Tuning a nanobody against a Burkholderiaceae transcriptional regulator

The target, a transcriptional regulator from Burkholderiaceae or possibly one domain of it: MSAHELPDTFTSFDRLPGAAYVSIAVVALLYGCATPTVWRRVARGLIPPPRKFGASARWNVGVLREELAKRPQAEAVEA

The starting nanobody, numbered sequentially along its chain: QVQLQESGGGLVQAGGSLRLSCAASGNRYDLIVMGWYRQAPGKEREFVAAIAIAGGTIYADSVKGRFTISRDNAKNTVYLQMNSLKPEDTAVYYCASGFGSYWGQGTQVTVSS

Structure prediction before any mutation:
């Protein structure tokens, strides 16, 4: 995937306010997986759940940051 | 505050390989996405690759299949494995947090023909 095909909310993620919301495309990029896998991981408690905005699911930036920032402390390292 | 320190640059023959490292420290929220940019003489700095802390990777089209970005989250260190190097890969390579929010000082990579 080339850089200018990326959502603006992904490339500016570190500058978004914590109250902002992002699409599943941004979540998929952050977690390195396809959209169906995002949903499976939400169901298993591995990705924070979204909020519904009409027909759309959106993820809170602050909630995502907290989960993602824990990973250096909790990551299991494979050789 | 974020500090980024690159290493691993050098001189290599075309077709060869190098591995760059970037040791990072700072605010954990500023280290969620990290990456590499490069700048050749007389050119604008260009994106090379990025990696998110949860494993998502992105590559520039010019390096796909030849370069691999990885990270060791326990060490806060990001790596760029560069294989099948070409003279046009010659540049100063910069580690960056986010998509350019913070930069390292750069490491020179020179690929001889």
């Amino acid at each position: 995937m080339s850089a200018h095909e990326l959502p603006d909310t992904f490339t500016s993620f570190d500058r978004l306010p914590g109250a902002a919301y992002v699409s599943i495309a941004v979540v998929a990029l952050l977690y390195g997986c396809a959209t169906p896998t995002v949903w499976r991981r939400v169901a298993r408690g591995l990705i924070p759940p979204p909020r519904k905005f009409g027909a759309s699911a959106r993820w809170n930036v602050g909630v995502l940051r907290e989960e993602l920032a824990k990973r250096p402390q909790a990551e299991a390292v494979e050789a | 505050q974020v500090q980024l320190q690159e290493s691993g640059g050098g001189l290599v023959q075309a077709g060869g390989s190098l591995r760059l490292s970037c040791a990072a420290s700072g605010n954990r929220y500023d280290l969620i996405v990290m990456g590499w940019y490069r700048q050749a003489p007389g050119k604008e700095r260009e994106f090379v690759a990025a990696i998110a802390i949860a494993g998502g990777t992105i590559y520039a089209d010019s390096v796909k299949g030849r370069f691999t970005i990885s990270r060791d989250n326990a060490k806060n260190t990001v790596y760029l494995q560069m294989n099948s190097l070409k003279p046009e890969d010659t540049a100063v390579y910069y580690c960056a947090s986010g998509f350019g929010s913070y930069w390292g000082q750069g490491t020179q990579v020179t690929v001889s023909s």

The site combines helical target residues, including Thr11 to Arg15, Leu30, Tyr31 and a stretch from Arg65 to Arg71, with loop residues such as Phe10. Initially, the nanobody's CDR1 lies against target Arg65 and Ala69, CDR2 reaches Leu30, Tyr31 and Leu68, and CDR3 meets Phe10, Thr11 and Asp14. All structures and binding effects here are computed, and only experiments could confirm them. Each variant makes replacements in the incumbent, the best nanobody so far, and is compared with it.

The first variant combines R28P and S101F. Binder Arg28 rests on target Ala69, and binder Ser101 hydrogen-bonds to target Asp14. Predicted binding is reduced, and the starting design stays. No reliable pose emerges. Phenylalanine cannot make serine's hydrogen bond, but either replacement could be responsible.

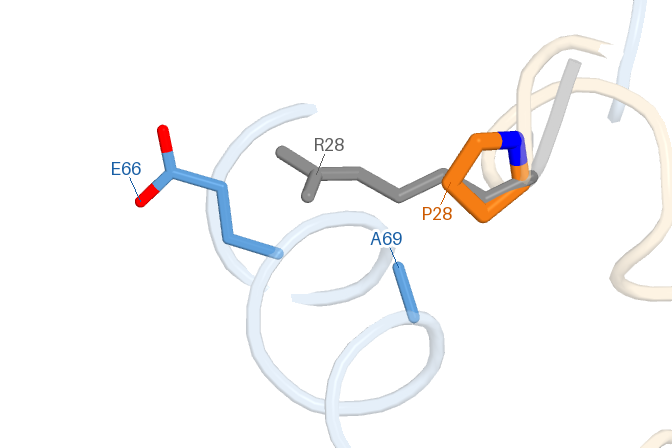
R28P beside target Glu66 and Ala69, with the old side chain gray, the new one orange and target residues blue. These views use one predicted model apiece and draw its polar contacts as dashes; the text goes by what most predictions agree on, which may be fewer bonds.

Next come A54Q, G56T and F99N. Binder Ala54 packs against target Tyr31 and Arg71, binder Gly56 grazes target Leu29 through Gly32, and binder Phe99 lies on target Leu6, Phe10 and Thr11. The variant is predicted to bind worse and is dropped. Its placement is uncertain, though trading a ring for a small amide plausibly sacrifices hydrophobic contact.

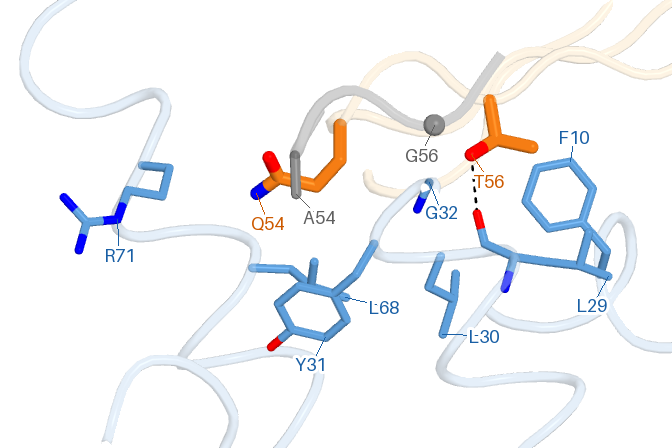
A54Q and G56T near target Leu29, Leu30, Tyr31 and Arg71.

R28P returns with I58K and F99Y. Binder Arg28 contacts target Ala69, while binder Ile58 and Phe99 share target Leu6 and Phe10. Predicted binding is improved, and all three replacements carry forward. Binder Lys58 still packs on target Phe10 and adds a salt bridge to Asp8, a job suited to its long hydrocarbon stem and charged tip. Binder Tyr99 sits on target Thr11 and Ser12, while binder Pro28 makes little contact. The pose shifts: binder Ile32 reaches target Phe13, and backbone hydrogen bonds link binder Ile32 and Val33 to target Asp14, which binder Ser101 releases. The credit cannot be divided.

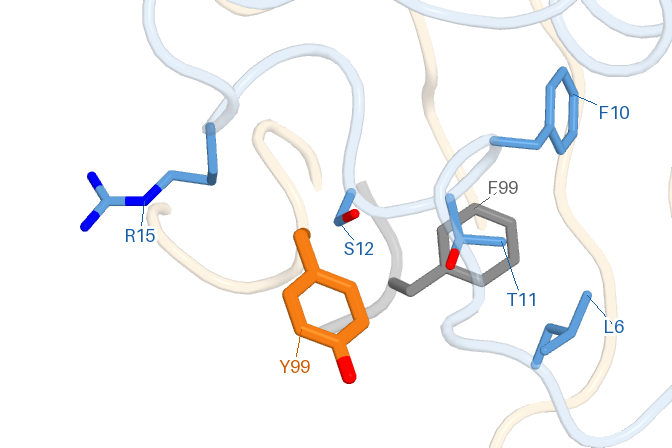
F99Y among target Leu6, Phe10, Thr11 and Ser12.

Y29R, I51V and A54E follow. Binder Tyr29 packs along target Arg65, Glu66 and Ala69 and hydrogen-bonds to Glu66. Binder Ile51 skims target Phe10, and binder Ala54 meets target Tyr31 and Arg71. The calculation disfavors this set, and the incumbent holds. Binder Arg29 and Glu54 form salt bridges to target Glu66 and Arg71, respectively, but position 29 packs less extensively. Exposed charge pairs may not repay that loss and the cost of shedding water.

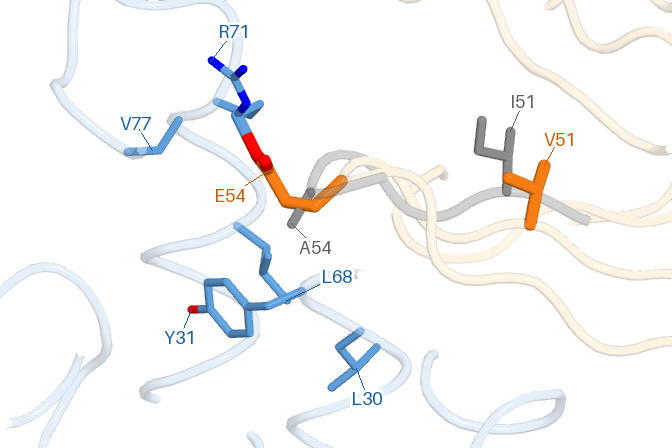
A54E and I51V with target Leu30, Tyr31 and Arg71.

Another variant carries L31R, A54V and G98S. Binder Leu31 and Gly98 lie at the fringe of target Asp14, with Gly98 also near target Arg15, and binder Ala54 sits against target Tyr31 and Arg71. Predicted binding is much weaker, so none is kept. Without a dependable pose, crowding by the larger side chains is only a guess.

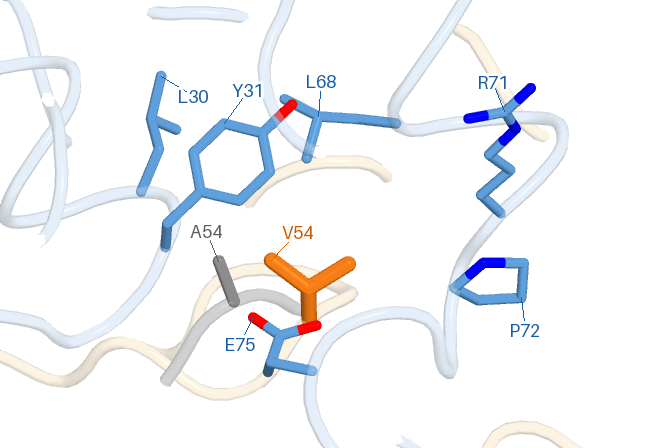
A54V near target Tyr31, Leu68 and Arg71.

G56Y and Y99F alter binder Gly56, which brushes target Phe10 and Leu29 through Gly32, and binder Tyr99, which rests on target Thr11 and Ser12. The pair is expected to reduce affinity sharply and is discarded. The model cannot place it with confidence. Adding a whole ring at 56 is the more drastic change, but the lost hydroxyl at 99 may also matter.

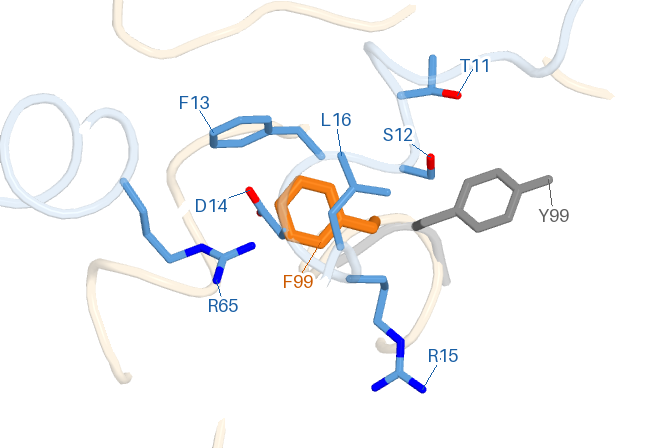
Y99F laid onto the earlier design's pose, near target Thr11, Ser12 and Arg15.

D30T, V33N and G55Q arrive together. Binder Asp30 lightly touches target Asp14, and binder Gly55 skirts target Leu30 and Gly32. Binder Val33 packs on target Phe10 while its backbone bonds to target Asp14. This variant is predicted to bind far worse and is set aside, with no convincing pose. Polar asparagine may be a poor partner for the phenylalanine ring.

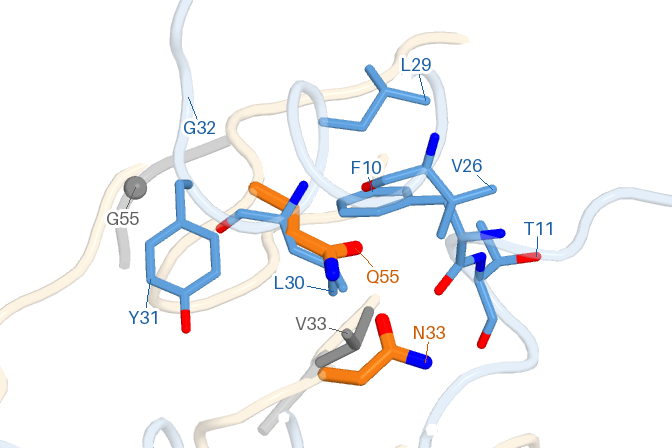
V33N and G55Q laid onto the earlier design's pose, near target Phe10, Leu30 and Gly32.

Y29H, D30Y and T57I change binder Tyr29, on target Arg65, Glu66 and Ala69, binder Asp30, near target Asp14, and binder Thr57, at the edge of target Phe10 and Leu29. Predicted binding is weaker, leaving the incumbent in place. Binder His29 keeps only target Ala69, binder Tyr30 finds no stable partner, and binder Ile32 loses its bond to target Asp14. Histidine is probably too short to reproduce tyrosine's contacts.

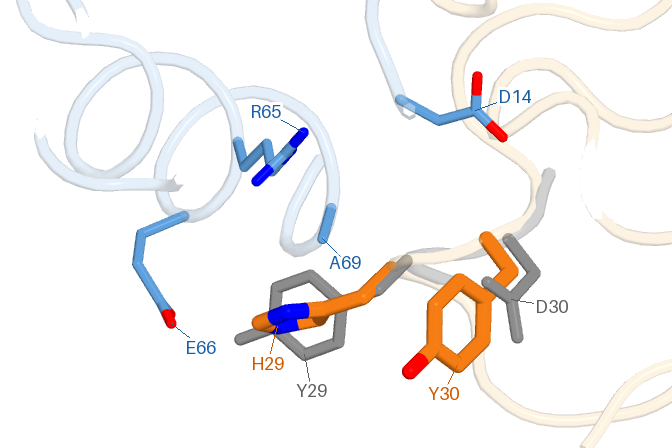
Y29H and D30Y with target Asp14, Arg65, Glu66 and Ala69.

I32L is then paired with G55S. Binder Ile32 nestles among target Phe13, Arg65 and Leu68, its backbone bonded to Asp14, and binder Gly55 grazes target Leu30 and Gly32. The calculation strongly disfavors the pair, which is not retained. No trustworthy pose explains why. Leucine matches isoleucine in size but branches farther from the backbone, so shape could matter.

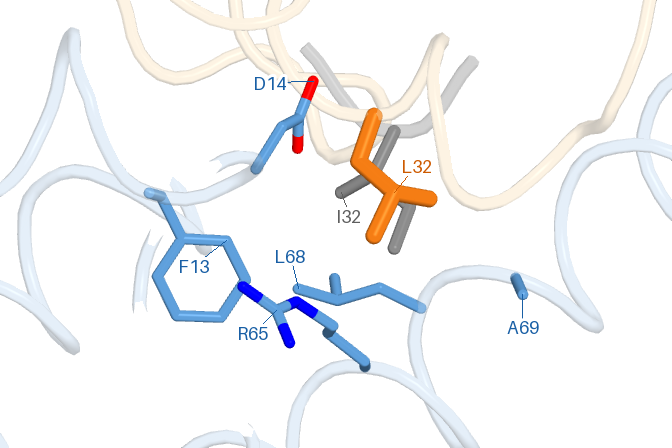
I32L among target Phe13, Asp14, Arg65 and Leu68.

In the variant with L31Q, G56L and S101E, the old residues are binder Leu31, close to target Asp14, binder Gly56, alongside target Leu29 through Gly32, and binder Ser101, now hydrogen-bonded to target Arg15. Predicted binding is greatly reduced, and the incumbent stands. The pose is unresolved, but a bulkier residue at 56 again accompanies a loss, suggesting little room there.

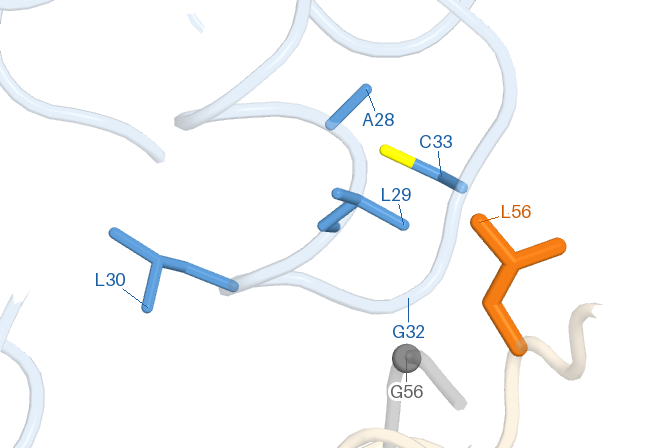
G56L beside target Leu29, Leu30 and Gly32.

P28L, I32V and Y99N come next. Binder Pro28 just reaches target Ala69 and Gln73, binder Ile32 packs on target Phe13, Arg65 and Leu68, and binder Tyr99 covers target Thr11 and Ser12. Much weaker binding is predicted, and the set is dropped. No firm pose is found, although valine might underfill the space that isoleucine occupies.

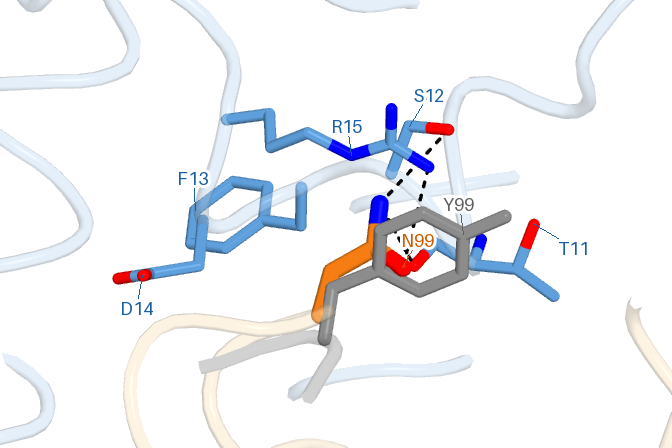
Y99N near target Thr11, Ser12 and Arg15.

I53V and Y99A shorten binder Ile53, which lies on target Leu68 and Arg71, and binder Tyr99, on target Thr11 and Ser12. The pair is expected to enhance affinity and becomes the incumbent. Binder Val53 keeps both partners and adds target Pro72, while binder Ala99 meets target Ser12 and Arg15. Smaller side chains may let the surfaces settle closer, though neither replacement is tested alone.

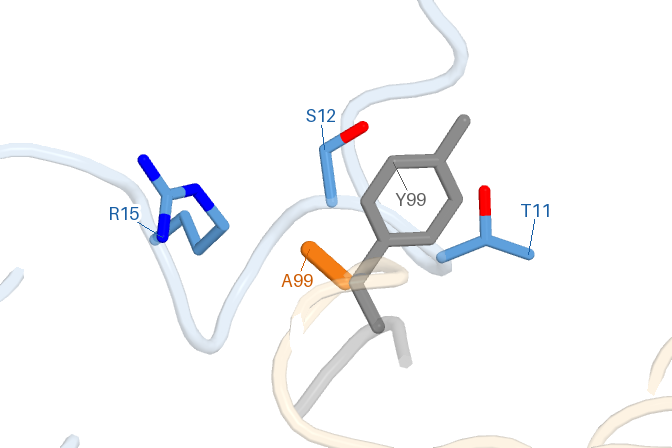
Y99A with target Thr11, Ser12 and Arg15.

I32L and G55S are tried on this new background. Binder Ile32 contacts target Phe13, Arg65, Leu68 and Ala69 and bonds to Asp14, while binder Gly55 remains near target Leu30 and Gly32. Predicted binding is again far weaker, and both are rejected. This time there is a pose to inspect: binder Leu32 loses target Phe13 and the backbone bond to Asp14, whereas binder Ser55 keeps glycine's light contacts. That points toward the shape of residue 32, without clearing the serine.

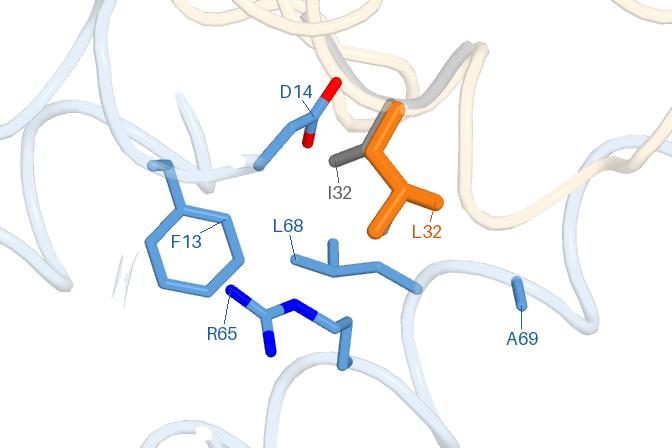
I32L with target Phe13, Asp14, Leu68 and Ala69.

A99Y, G100I and S101F rework CDR3. Binder Ala99 touches target Ser12 and Arg15, binder Gly100 has no consistent partner, and binder Ser101 hydrogen-bonds to target Arg15. Predicted binding is stronger, and all three join the incumbent. Binder Tyr99 spans target Pro7, Thr11, Ser12 and Arg15, while binder Ile100 makes no lasting contact. Binder Phe101 packs on target Arg15, which also gains a salt bridge from binder Asp30. Aromatic rings suit arginine's flat, charged end, which may explain the gain. Tyrosine's return, and Phe101's earlier appearance in a losing variant, suggest that context matters.

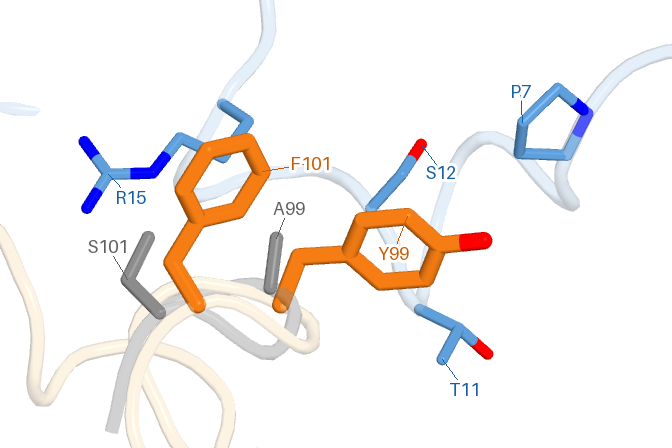
A99Y and S101F with target Pro7, Thr11, Ser12 and Arg15.

D30N and G98I both concern partners of target Arg15: binder Asp30 supplies the salt bridge, and binder Gly98 a backbone hydrogen bond. The variant is predicted to bind much worse and is discarded. Its pose is uncertain. Asparagine removes the complementary charge, and isoleucine may crowd the backbone's approach.

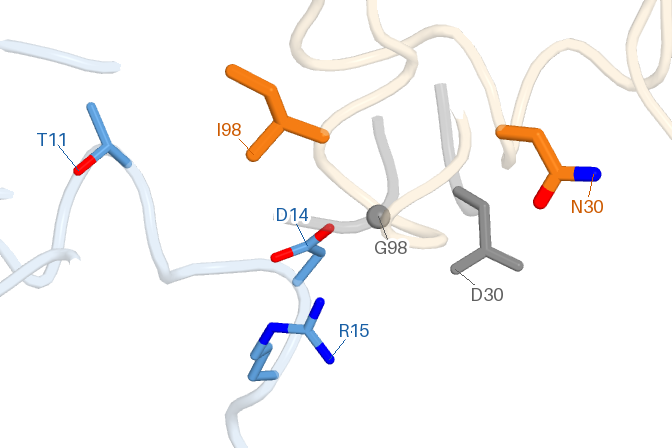
G98I and D30N near target Asp14 and Arg15.

I32S and G56R replace binder Ile32, seated on target Phe13, Arg65 and Leu68, and binder Gly56, next to target Leu29 through Gly32. A large drop in affinity is predicted, so the incumbent stays. No credible pose results. Serine would offer little hydrophobic surface, and arginine may not fit at 56.

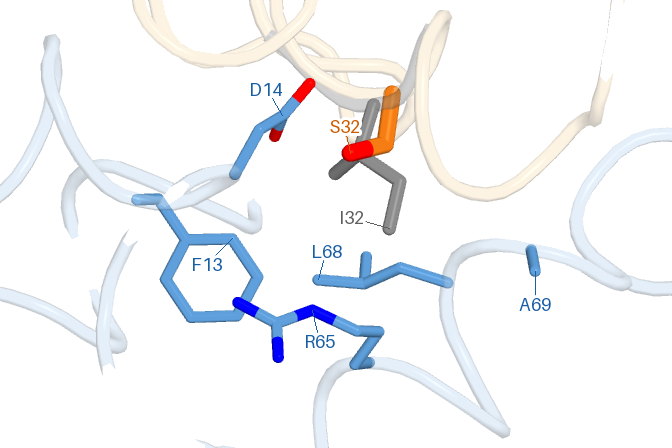
I32S laid onto the earlier design's pose, among target Phe13, Arg65 and Leu68.

A50I and G98R enlarge binder Ala50, which skims target Phe10, and binder Gly98, whose backbone bonds to target Arg15. The pair is heavily disfavored by the calculation and goes no further. It cannot be placed reliably, but added bulk and a positive charge beside target Arg15 are plausible liabilities.

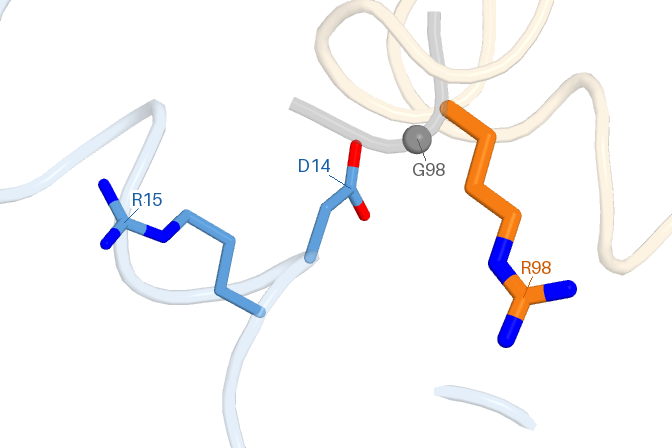
G98R beside target Asp14 and Arg15.

Y29A with G98R changes binder Tyr29, lying along target Arg65, Glu66 and Ala69, and the same binder glycine at target Arg15. Predicted binding is sharply reduced, and neither is adopted. Binder Ala29 makes only glancing contact, and binder Arg98 packs on target Asp14. Target Arg15 loses its interactions with binder Gly98, Asp30 and Phe101, and binder Tyr99 leaves target Pro7. Both patches appear to suffer.

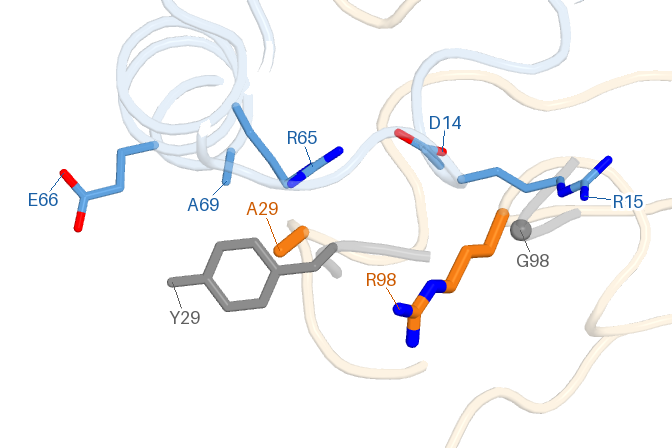
Y29A and G98R with target Asp14, Arg15, Arg65 and Glu66.

The best design overall carries R28P, I53V, I58K, F99Y, G100I and S101F. It has a confidently modelled interface and is predicted to bind far better than the start.

Its sequence is: QVQLQESGGGLVQAGGSLRLSCAASGNPYDLIVMGWYRQAPGKEREFVAAIAVAGGTKYADSVKGRFTISRDNAKNTVYLQMNSLKPEDTAVYYCASGYIFYWGQGTQVTVSS

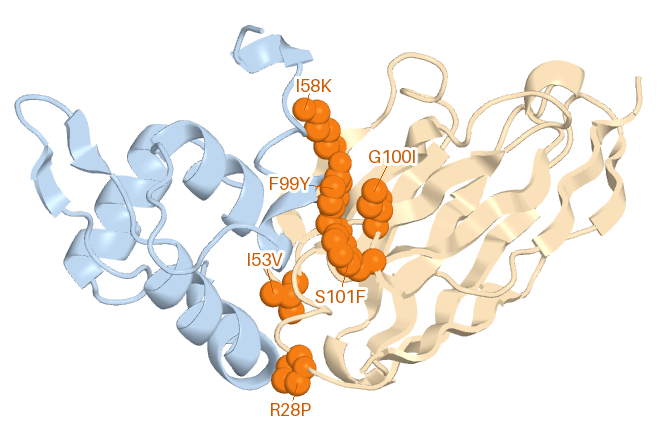
The final complex, with the target pale blue, the binder pale orange and side chains that differ from the start as orange spheres.

For this target, the predictions favor binder Tyr29 along target Arg65, Glu66 and Ala69, and binder Ile32 against target Phe13 and Leu68, with the backbone at 32 and 33 bonded to target Asp14. Compact hydrophobic residues at binder positions 33 and 52 to 54 suit target Phe10, Leu30, Tyr31 and Leu68, while binder Lys58 pairs with target Asp8. Around target Arg15, they favor an acid at binder position 30, glycine at 98 and aromatic rings at 99 and 101, although alanine also serves at 99 in one background.

The predictions argue against reshaping binder Ile32, trading Tyr29 for a shorter or charged residue, and adding side chains at binder Gly55, Gly56 or Gly98. Because replacements always come in groups, these preferences remain inferences from recurring patterns.